An antibody Fv against a Ner winged helix-turn-helix protein

This site posed a problem of mixed chemistry. Arginines and lysines lay among tyrosines, small nonpolar residues and glycine-containing loops with accessible backbone. A binder had to accommodate the charge and satisfy the polar groups it covered. The target was a Ner winged helix-turn-helix DNA-binding domain-containing protein from Eubacteriales.

Target sequence: MGKSDSTGKGMKPEEIRAAMYLNRVKLKDIANDAGVSIGRIHQVIYKIGRNKGYRIRPYIAKAIGKTVEEVWPDETNKESGEACQRACL

Starting Fv: VH: QVQLVQSGGGLVQPGGSLRVSCAASGFKFRNFSMDWVRQAPGKGFEWVGRSGGKLDGYTTEYAASVRGRFTISRHTSEDLLYLELNTVKTEDTAVYFCARLFVLDDDDDGIGYVIEIWGQGTMVTVSS VL: DIQMTQSPSSVSASVGDRVIITCRASQGINSFLAWYQQKPGRAPRLLIYDADLLDSGVPSRFSGRGSGTEFTLTINSLQPEDFATYYCQQGRGSSLTFGGGTKVEIK

Folding the sequences together gives this model.
Amino acid sequence: MGKSDSTGKGMKPEEIRAAMYLNRVKLKDIANDAGVSIGRIHQVIYKIGRNKGYRIRPYIAKAIGKTVEEVWPDETNKESGEACQRACL
Amino acid sequence: QVQLVQSGGGLVQPGGSLRVSCAASGFKFRNFSMDWVRQAPGKGFEWVGRSGGKLDGYTTEYAASVRGRFTISRHTSEDLLYLELNTVKTEDTAVYFCARLFVLDDDDDGIGYVIEIWGQGTMVTVSS
Amino acid sequence: DIQMTQSPSSVSASVGDRVIITCRASQGINSFLAWYQQKPGRAPRLLIYDADLLDSGVPSRFSGRGSGTEFTLTINSLQPEDFATYYCQQGRGSSLTFGGGTKVEIK
Repeated sequence: MGKSDSTGKGMKPEEIRAAMYLNRVKLKDIANDAGVSIGRIHQVIYKIGRNKGYRIRPYIAKAIGKTVEEVWPDETNKESGEACQRACL
Repeated sequence: QVQLVQSGGGLVQPGGSLRVSCAASGFKFRNFSMDWVRQAPGKGFEWVGRSGGKLDGYTTEYAASVRGRFTISRHTSEDLLYLELNTVKTEDTAVYFCARLFVLDDDDDGIGYVIEIWGQGTMVTVSS
Repeated sequence: DIQMTQSPSSVSASVGDRVIITCRASQGINSFLAWYQQKPGRAPRLLIYDADLLDSGVPSRFSGRGSGTEFTLTINSLQPEDFATYYCQQGRGSSLTFGGGTKVEIK
């Protein structure tokens, strides 16, 4: 594995927020689409608390034109979680 | 600016019916899970039921104590949540709150529910 | 249903006191525990969710701890506006259940 391993890196919170800016998407737009609070979207992006938001992550990824795997690569290796599989598209 | 404003309620005789309403504003109502929760005078809270939002697959669920007697529904174009109380009993006397939920979920722990926002409450009194 | 046992049922305290309220679940609820404050004639207000996360705008004198079956709410340096009834709520699964409440009264 070389120094430029770009596959499976995912996105840092600041990169997610930058992608939101470029896609003209606000936290409230994602919150409304998923039916959760704005604070909950913020917490999932910034990894606050112990709850990872597996049913919420697909809405964030969709909002920035990414797959869940591109944003959080460890999540696409799970064989469960209908929300992850369905919401990515 | 998210608000839940309730109306309806009042006095009803045992065996009767009434409807309480909850007007939502400041959010995309159809996507959010919404609960009814009640508090009898001087008592704690009892969950009544849920009108599921997007993450819940839009299902409706009821507590055993009210199943078959109460109906939860929405008027989605008007952003209204309804609770219809039918065949009421004196033990249904309570303040009824509508509530907006959000969902907590985790890999191995499953799903959790939190009441984030409560309406102001509507008193229902069942008395002869 | 998961039963929530809350103690004490009431506490008399003075401004500046530390108040500790406990909830016990009849079975494991992981961290799916919330705390609410209710003043007479009013709707509850969310204080803490997921056992230890403060809701927006809640003063830092409120804190939560616990996981599994044992949970606490602590009010450090009680203020006049904190005299109220406090409820825990488990949210694991579809149905919600609540503790019996703790009335915090002025001494």

Every structure and every effect on binding came from a model's predictions, and none was measured. HC and LC denote the binder's heavy and light chains, numbered sequentially rather than by an antibody scheme. Each trial modified the reference, the best design up to that point, and was compared with it.

Initially, HC CDR-H1 and CDR-H2 covered target N32 to V36 and Y59, CDR-H3 lay along target R40 and N51 to R55, and the LC reached target Q43, G49 and R50.

The first trial changed LC R to G at position 92, which was predicted to be tolerated. Neither residue at this CDR-L3 position kept steady contact with the target, so there was little to lose. The reference stayed.

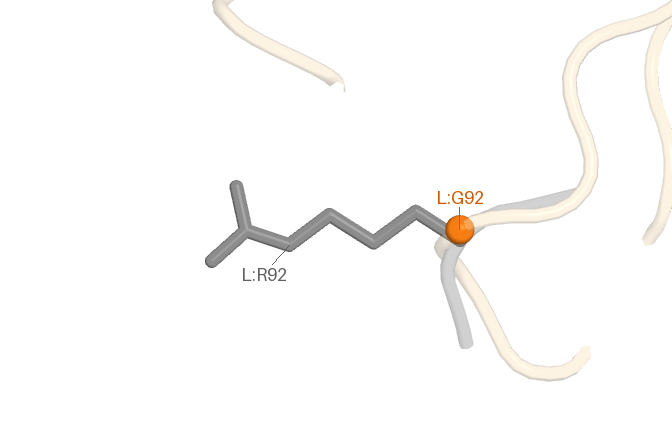
LC R to G at position 92, with no target residue near enough to draw; close-ups show old side chains in gray, new ones in orange and target residues in blue. In every panel, a dashed line is a polar contact in that particular model; the discussion ignores those that don't recur across predictions.

Changing HC E to S at position 116 was expected to hurt. This CDR-H3 glutamate had only grazed target S37, yet the model could not place the variant reliably. So marginal a contact did not explain the loss.

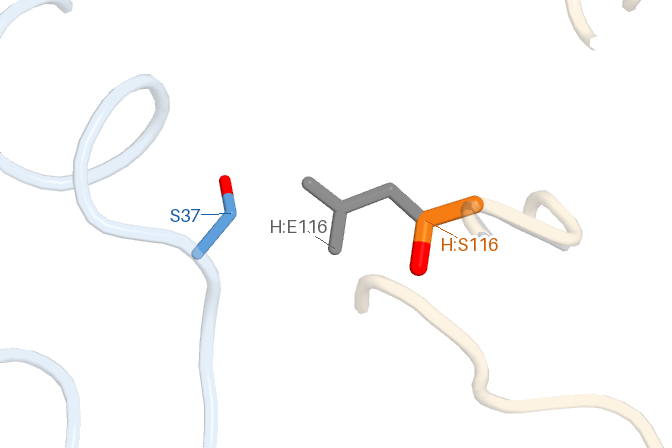
HC E to S at position 116 near target S37, with the variant laid onto the earlier pose.

The next trial combined HC D to I at position 107 with HC E to Y at position 116, and was far inferior by the score. The CDR-H3 aspartate had rested against target Y54, and the variant's placement was uncertain. Removing two acids may have suited the basic surface poorly, but their effects could not be separated.

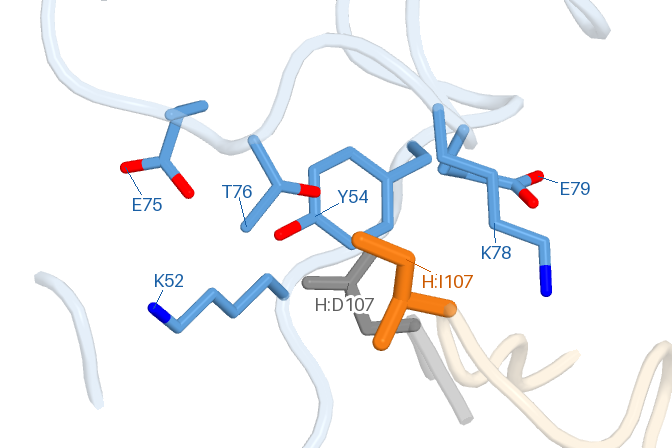
HC D to I at position 107, with target K52 and Y54.

With HC L to I at position 104 and HC D to L at position 105, the modelled interaction became much weaker. HC L104 had lain against target R40 and N51, while HC D105 had hydrogen-bonded to target N51 and the backbone of G53 to R55. No dependable arrangement emerged. A leucine side chain cannot accept hydrogen bonds, but the newly β-branched neighbor could also have disturbed CDR-H3.

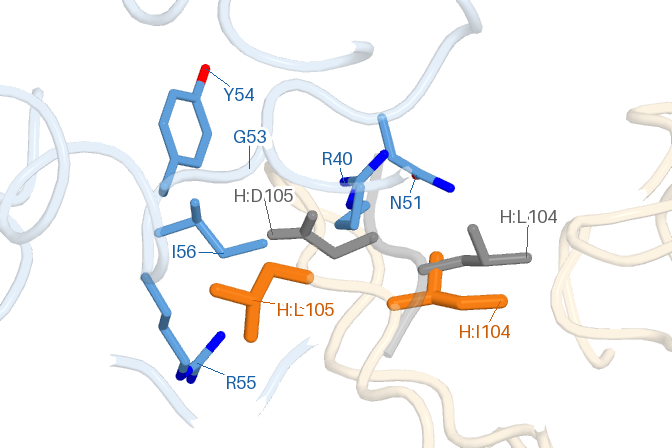
HC L to I at position 104 and D to L at position 105, with target R40, N51 and G53 to R55.

LC D to E at position 50 left the design about as likely to bind, by the model. The longer CDR-L2 acid kept its backbone hydrogen bond to target R50, reached G49 and added hydrogen bonds to R50 and N51. Meanwhile, LC S31 lost contact with target R50. The extra bonds brought no net gain, and the aspartate stayed.

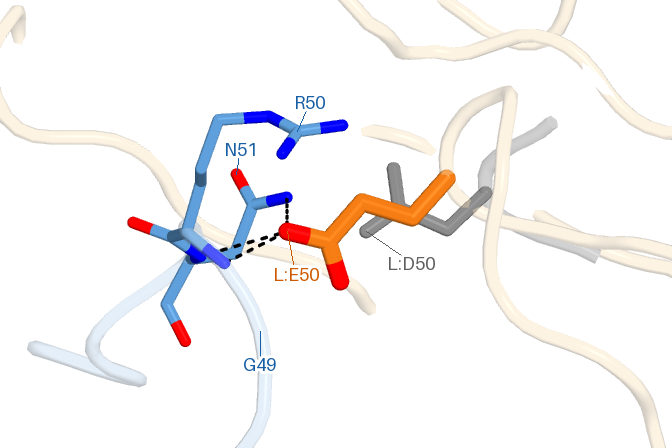
LC D to E at position 50, with target G49, R50 and N51.

Pairing HC F to L at position 32 with HC I to E at position 111 was predicted to be very damaging. The CDR-H1 ring had covered target N32, G35 and V36, and the CDR-H3 isoleucine had leaned on target R55. Although glutamate could in principle pair with that arginine, the model found no convincing complex. Lost nonpolar packing at either position might have been responsible.

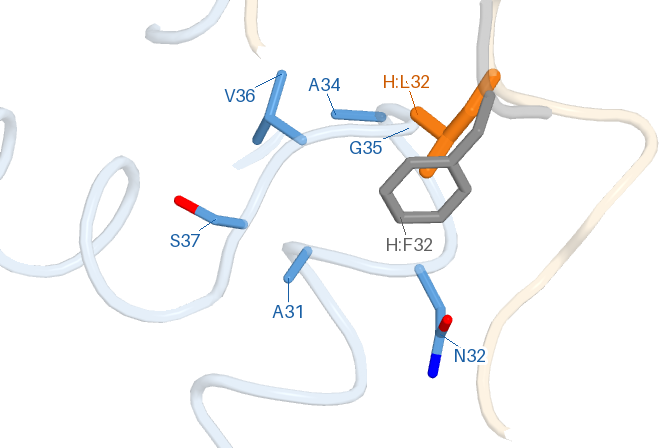
HC F to L at position 32 near target N32, G35 and V36, with the variant laid onto the earlier pose.

HC F to W at position 32, together with HC L to D at position 104, made binding much less likely, by the model. The docking again became uncertain. The larger ring may have fitted poorly over target G35 and V36, or the short acid may have failed to replace leucine's packing against target R40 and N51.

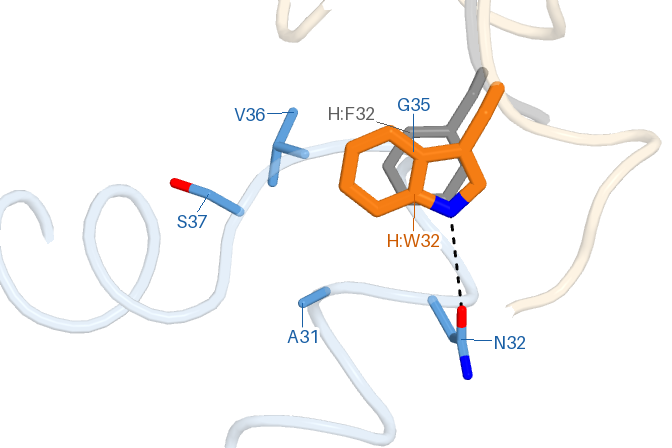
HC F to W at position 32, with target N32, G35 and V36.

A trial of HC F to N at position 32 and HC E to D at position 116 proved far inferior by the score. It replaced the ring over target V36 with a small amide and shortened the acid near target S37, leaving no trustworthy pose. Every replacement of HC F32 had come with a second change, so a need for phenylalanine remained an inference.

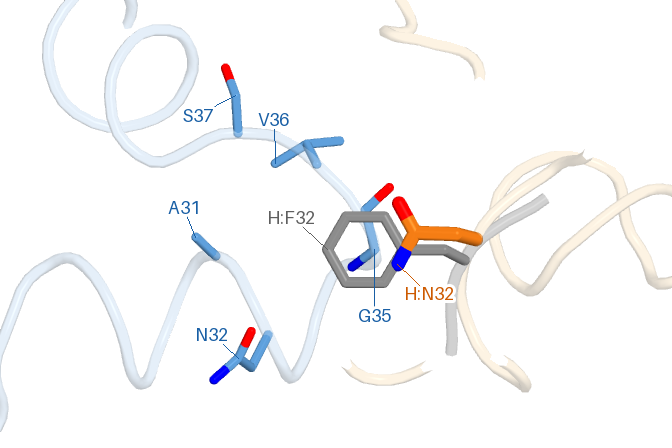
HC F to N at position 32, with target N32, G35 and V36.

HC K to R at position 54 was expected to help. Like lysine, arginine in CDR-H2 formed a salt bridge with target D33, hydrogen-bonded to its backbone and lay against Y59, despite the like charge of K62 nearby. The flat guanidinium may have fitted better, though the unchanged contacts gave no clear reason. This variant became the reference.

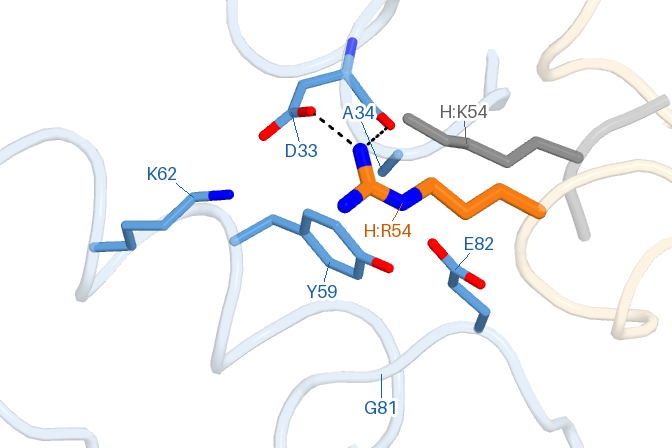
HC K to R at position 54, with target D33, Y59 and K62.

After HC F to D at position 102 and HC D to P at position 109, the modelled interaction grew much stronger. The phenylalanine had pressed against target R40, whereas the aspartate hydrogen-bonded to both the side chain and backbone of target S37. HC V103 gained contact with target V36 and HC D107 a hydrogen bond to Y54, although LC D50 lost polar contacts with R50. Position 109 had no steady target contact either way, but proline may have stiffened CDR-H3. Both changes were carried forward and shared the credit.

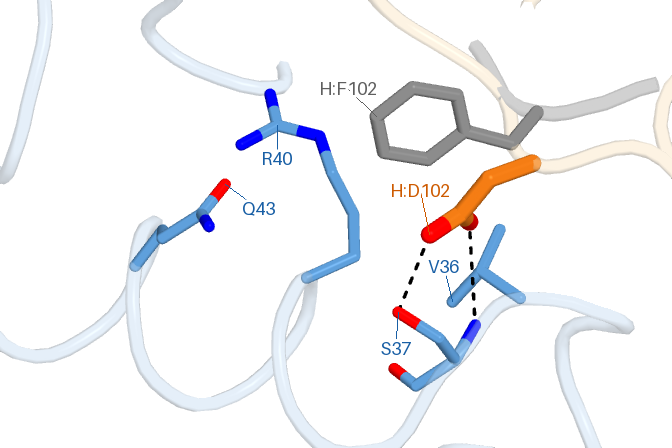
HC F to D at position 102, with target V36, S37 and R40.

HC D to P at position 102 was then expected to hurt badly. Proline could not reproduce the carboxylate's hydrogen bonds to target S37, and no reliable pose remained. This was consistent with a useful role for aspartate, though proline might also have distorted the loop.

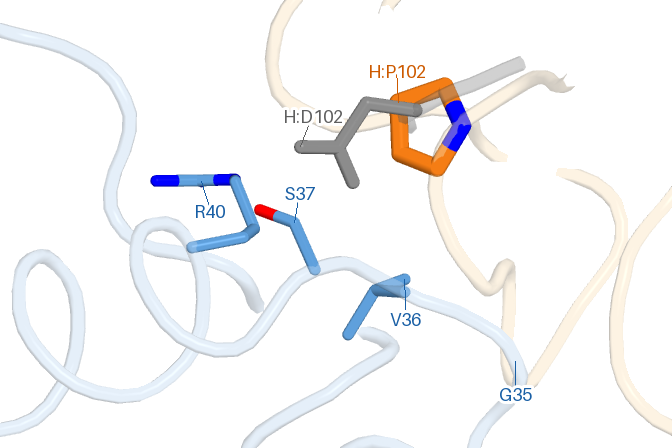
HC D to P at position 102 near target S37 and R40, with the variant laid onto the earlier pose.

HC D to N at position 107 was level with the reference by the score. The amide exchanged packing and a hydrogen bond with target Y54 for contact with K52, and HC D106 lost touch with target N51. Negative charge at position 107 appeared dispensable, but the change was not kept.

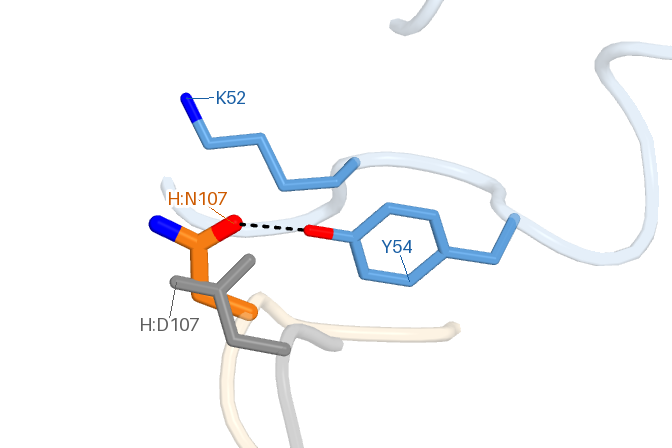
HC D to N at position 107, with target K52 and Y54.

LC F to Y at position 32 was predicted to be advantageous. The CDR-L1 phenylalanine had only brushed target N51, the tyrosine made no steady target contact, and HC D107 lost its hydrogen bond to target Y54. The contacts did not account for the gain. This design became the reference.

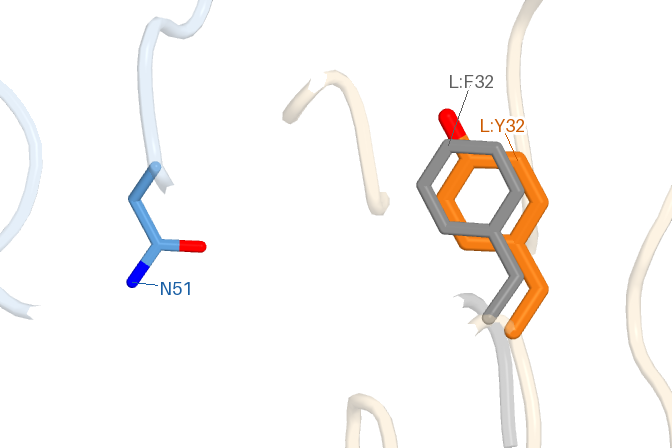
LC F to Y at position 32, with target N51.

HC L to M at position 55 made no clear difference to the modelled interaction. Leucine in CDR-H2 had touched target Y59, and the flexible methionine also reached A34, R55 and I56. Either hydrophobic side chain seemed adequate, and leucine was retained.

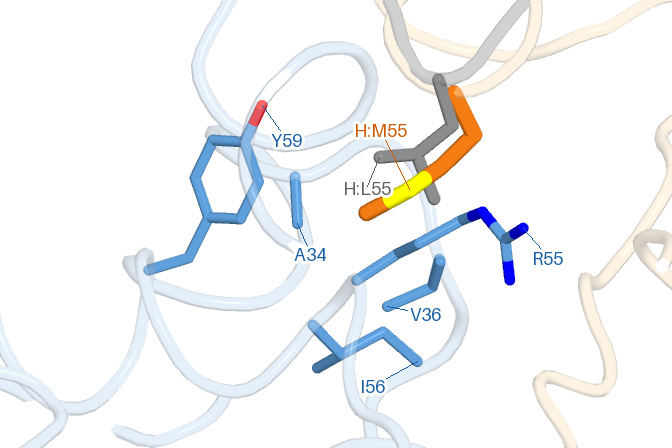
HC L to M at position 55, with target A34, R55, I56 and Y59 and the old binder laid onto the new pose.

Reverting HC R to K at position 54 was predicted to be tolerated. Lysine preserved the bonds to target D33 and the packing on Y59, and its charge no longer sat close to K62. Arginine stayed, although its earlier advantage was not evident in this background.

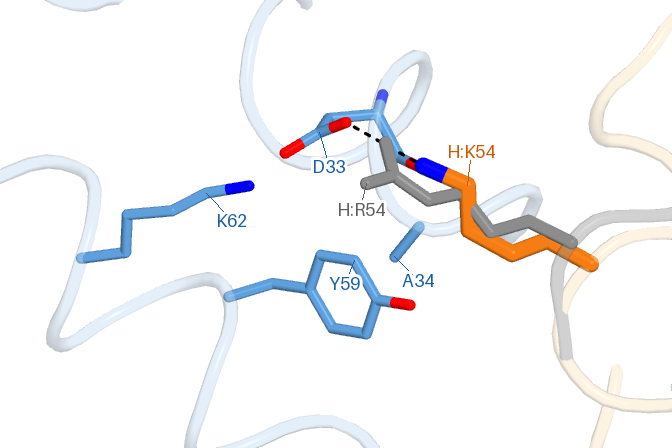
HC R to K at position 54, with target D33, Y59 and K62.

HC D to T at position 105 was expected neither to help nor to hurt. The aspartate had hydrogen-bonded along the backbone of target G53 to R55 and formed a salt bridge with R55, while threonine merely skimmed N51. However, HC D106 shifted from target N51 to contact G53 and hydrogen-bond with Y54 and R55, apparently compensating. The reference was unchanged.

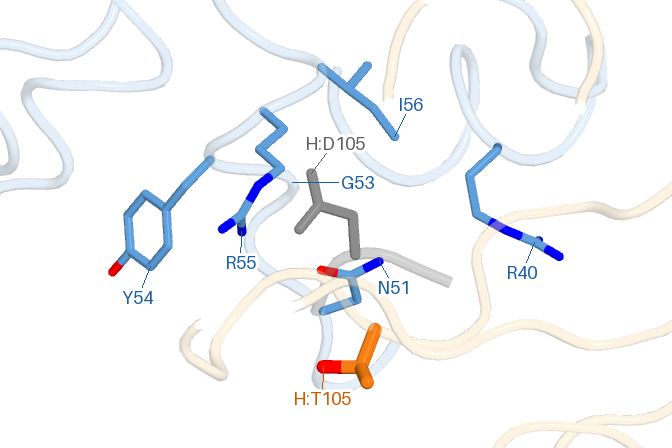
HC D to T at position 105, with target N51 and G53 to R55.

With HC L to G at position 55, the design was far less likely to bind, by the model. Glycine made a backbone hydrogen bond to target R55 but gave up the packing against Y59. Since methionine had been tolerated, the missing hydrophobic bulk was a plausible cause, as was a looser loop.

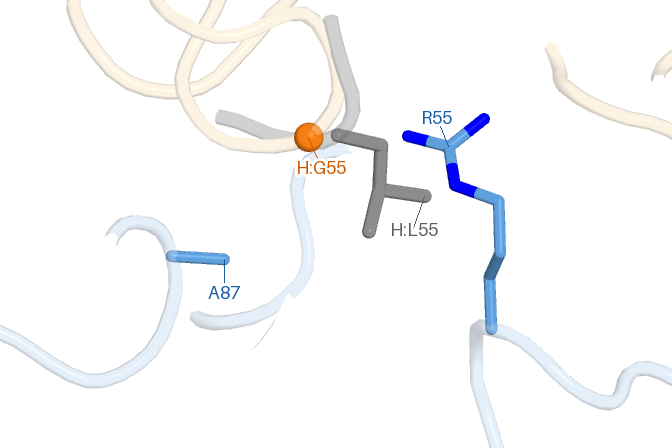
HC L to G at position 55, with target R55 and A87 and the old binder laid onto the new pose.

The best design carried HC R54, HC D102, HC P109 and LC Y32. It was far superior to the start by the score, and its interface was predicted with confidence.

Final Fv: VH: QVQLVQSGGGLVQPGGSLRVSCAASGFKFRNFSMDWVRQAPGKGFEWVGRSGGRLDGYTTEYAASVRGRFTISRHTSEDLLYLELNTVKTEDTAVYFCARLDVLDDDDPGIGYVIEIWGQGTMVTVSS VL: DIQMTQSPSSVSASVGDRVIITCRASQGINSYLAWYQQKPGRAPRLLIYDADLLDSGVPSRFSGRGSGTEFTLTINSLQPEDFATYYCQQGRGSSLTFGGGTKVEIK

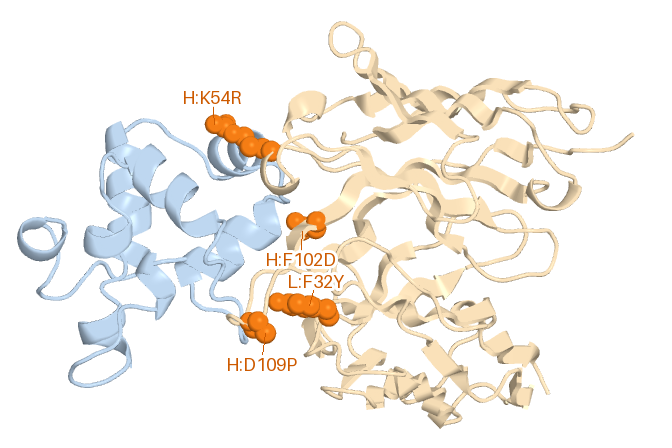
The final complex, with the target pale blue, the binder pale orange and side chains that differ from the start as orange spheres.

Overall, the predictions favored a basic residue at HC 54 facing target D33, and leucine or methionine at HC 55 against target Y59. They favored aspartate at HC 102 to bond with target S37, accompanied by proline at HC 109, and an acid at HC 105 or 106 to meet the backbone around target Y54. LC Y32 and HC E116 were preferred for reasons the contacts left unclear.

HC F32 over target G35 and V36, HC L104, and HC I111 against target R55 looked worth preserving, though they were changed only in pairs. HC K28 and N31 at target N32, LC Y49 at target Q43 and LC D52 at target R50 also supported the modelled interface but went untested. The predictions argued against glycine at HC 55, proline at HC 102 and serine at HC 116, and gave no reason to add contacts or negative charge indiscriminately.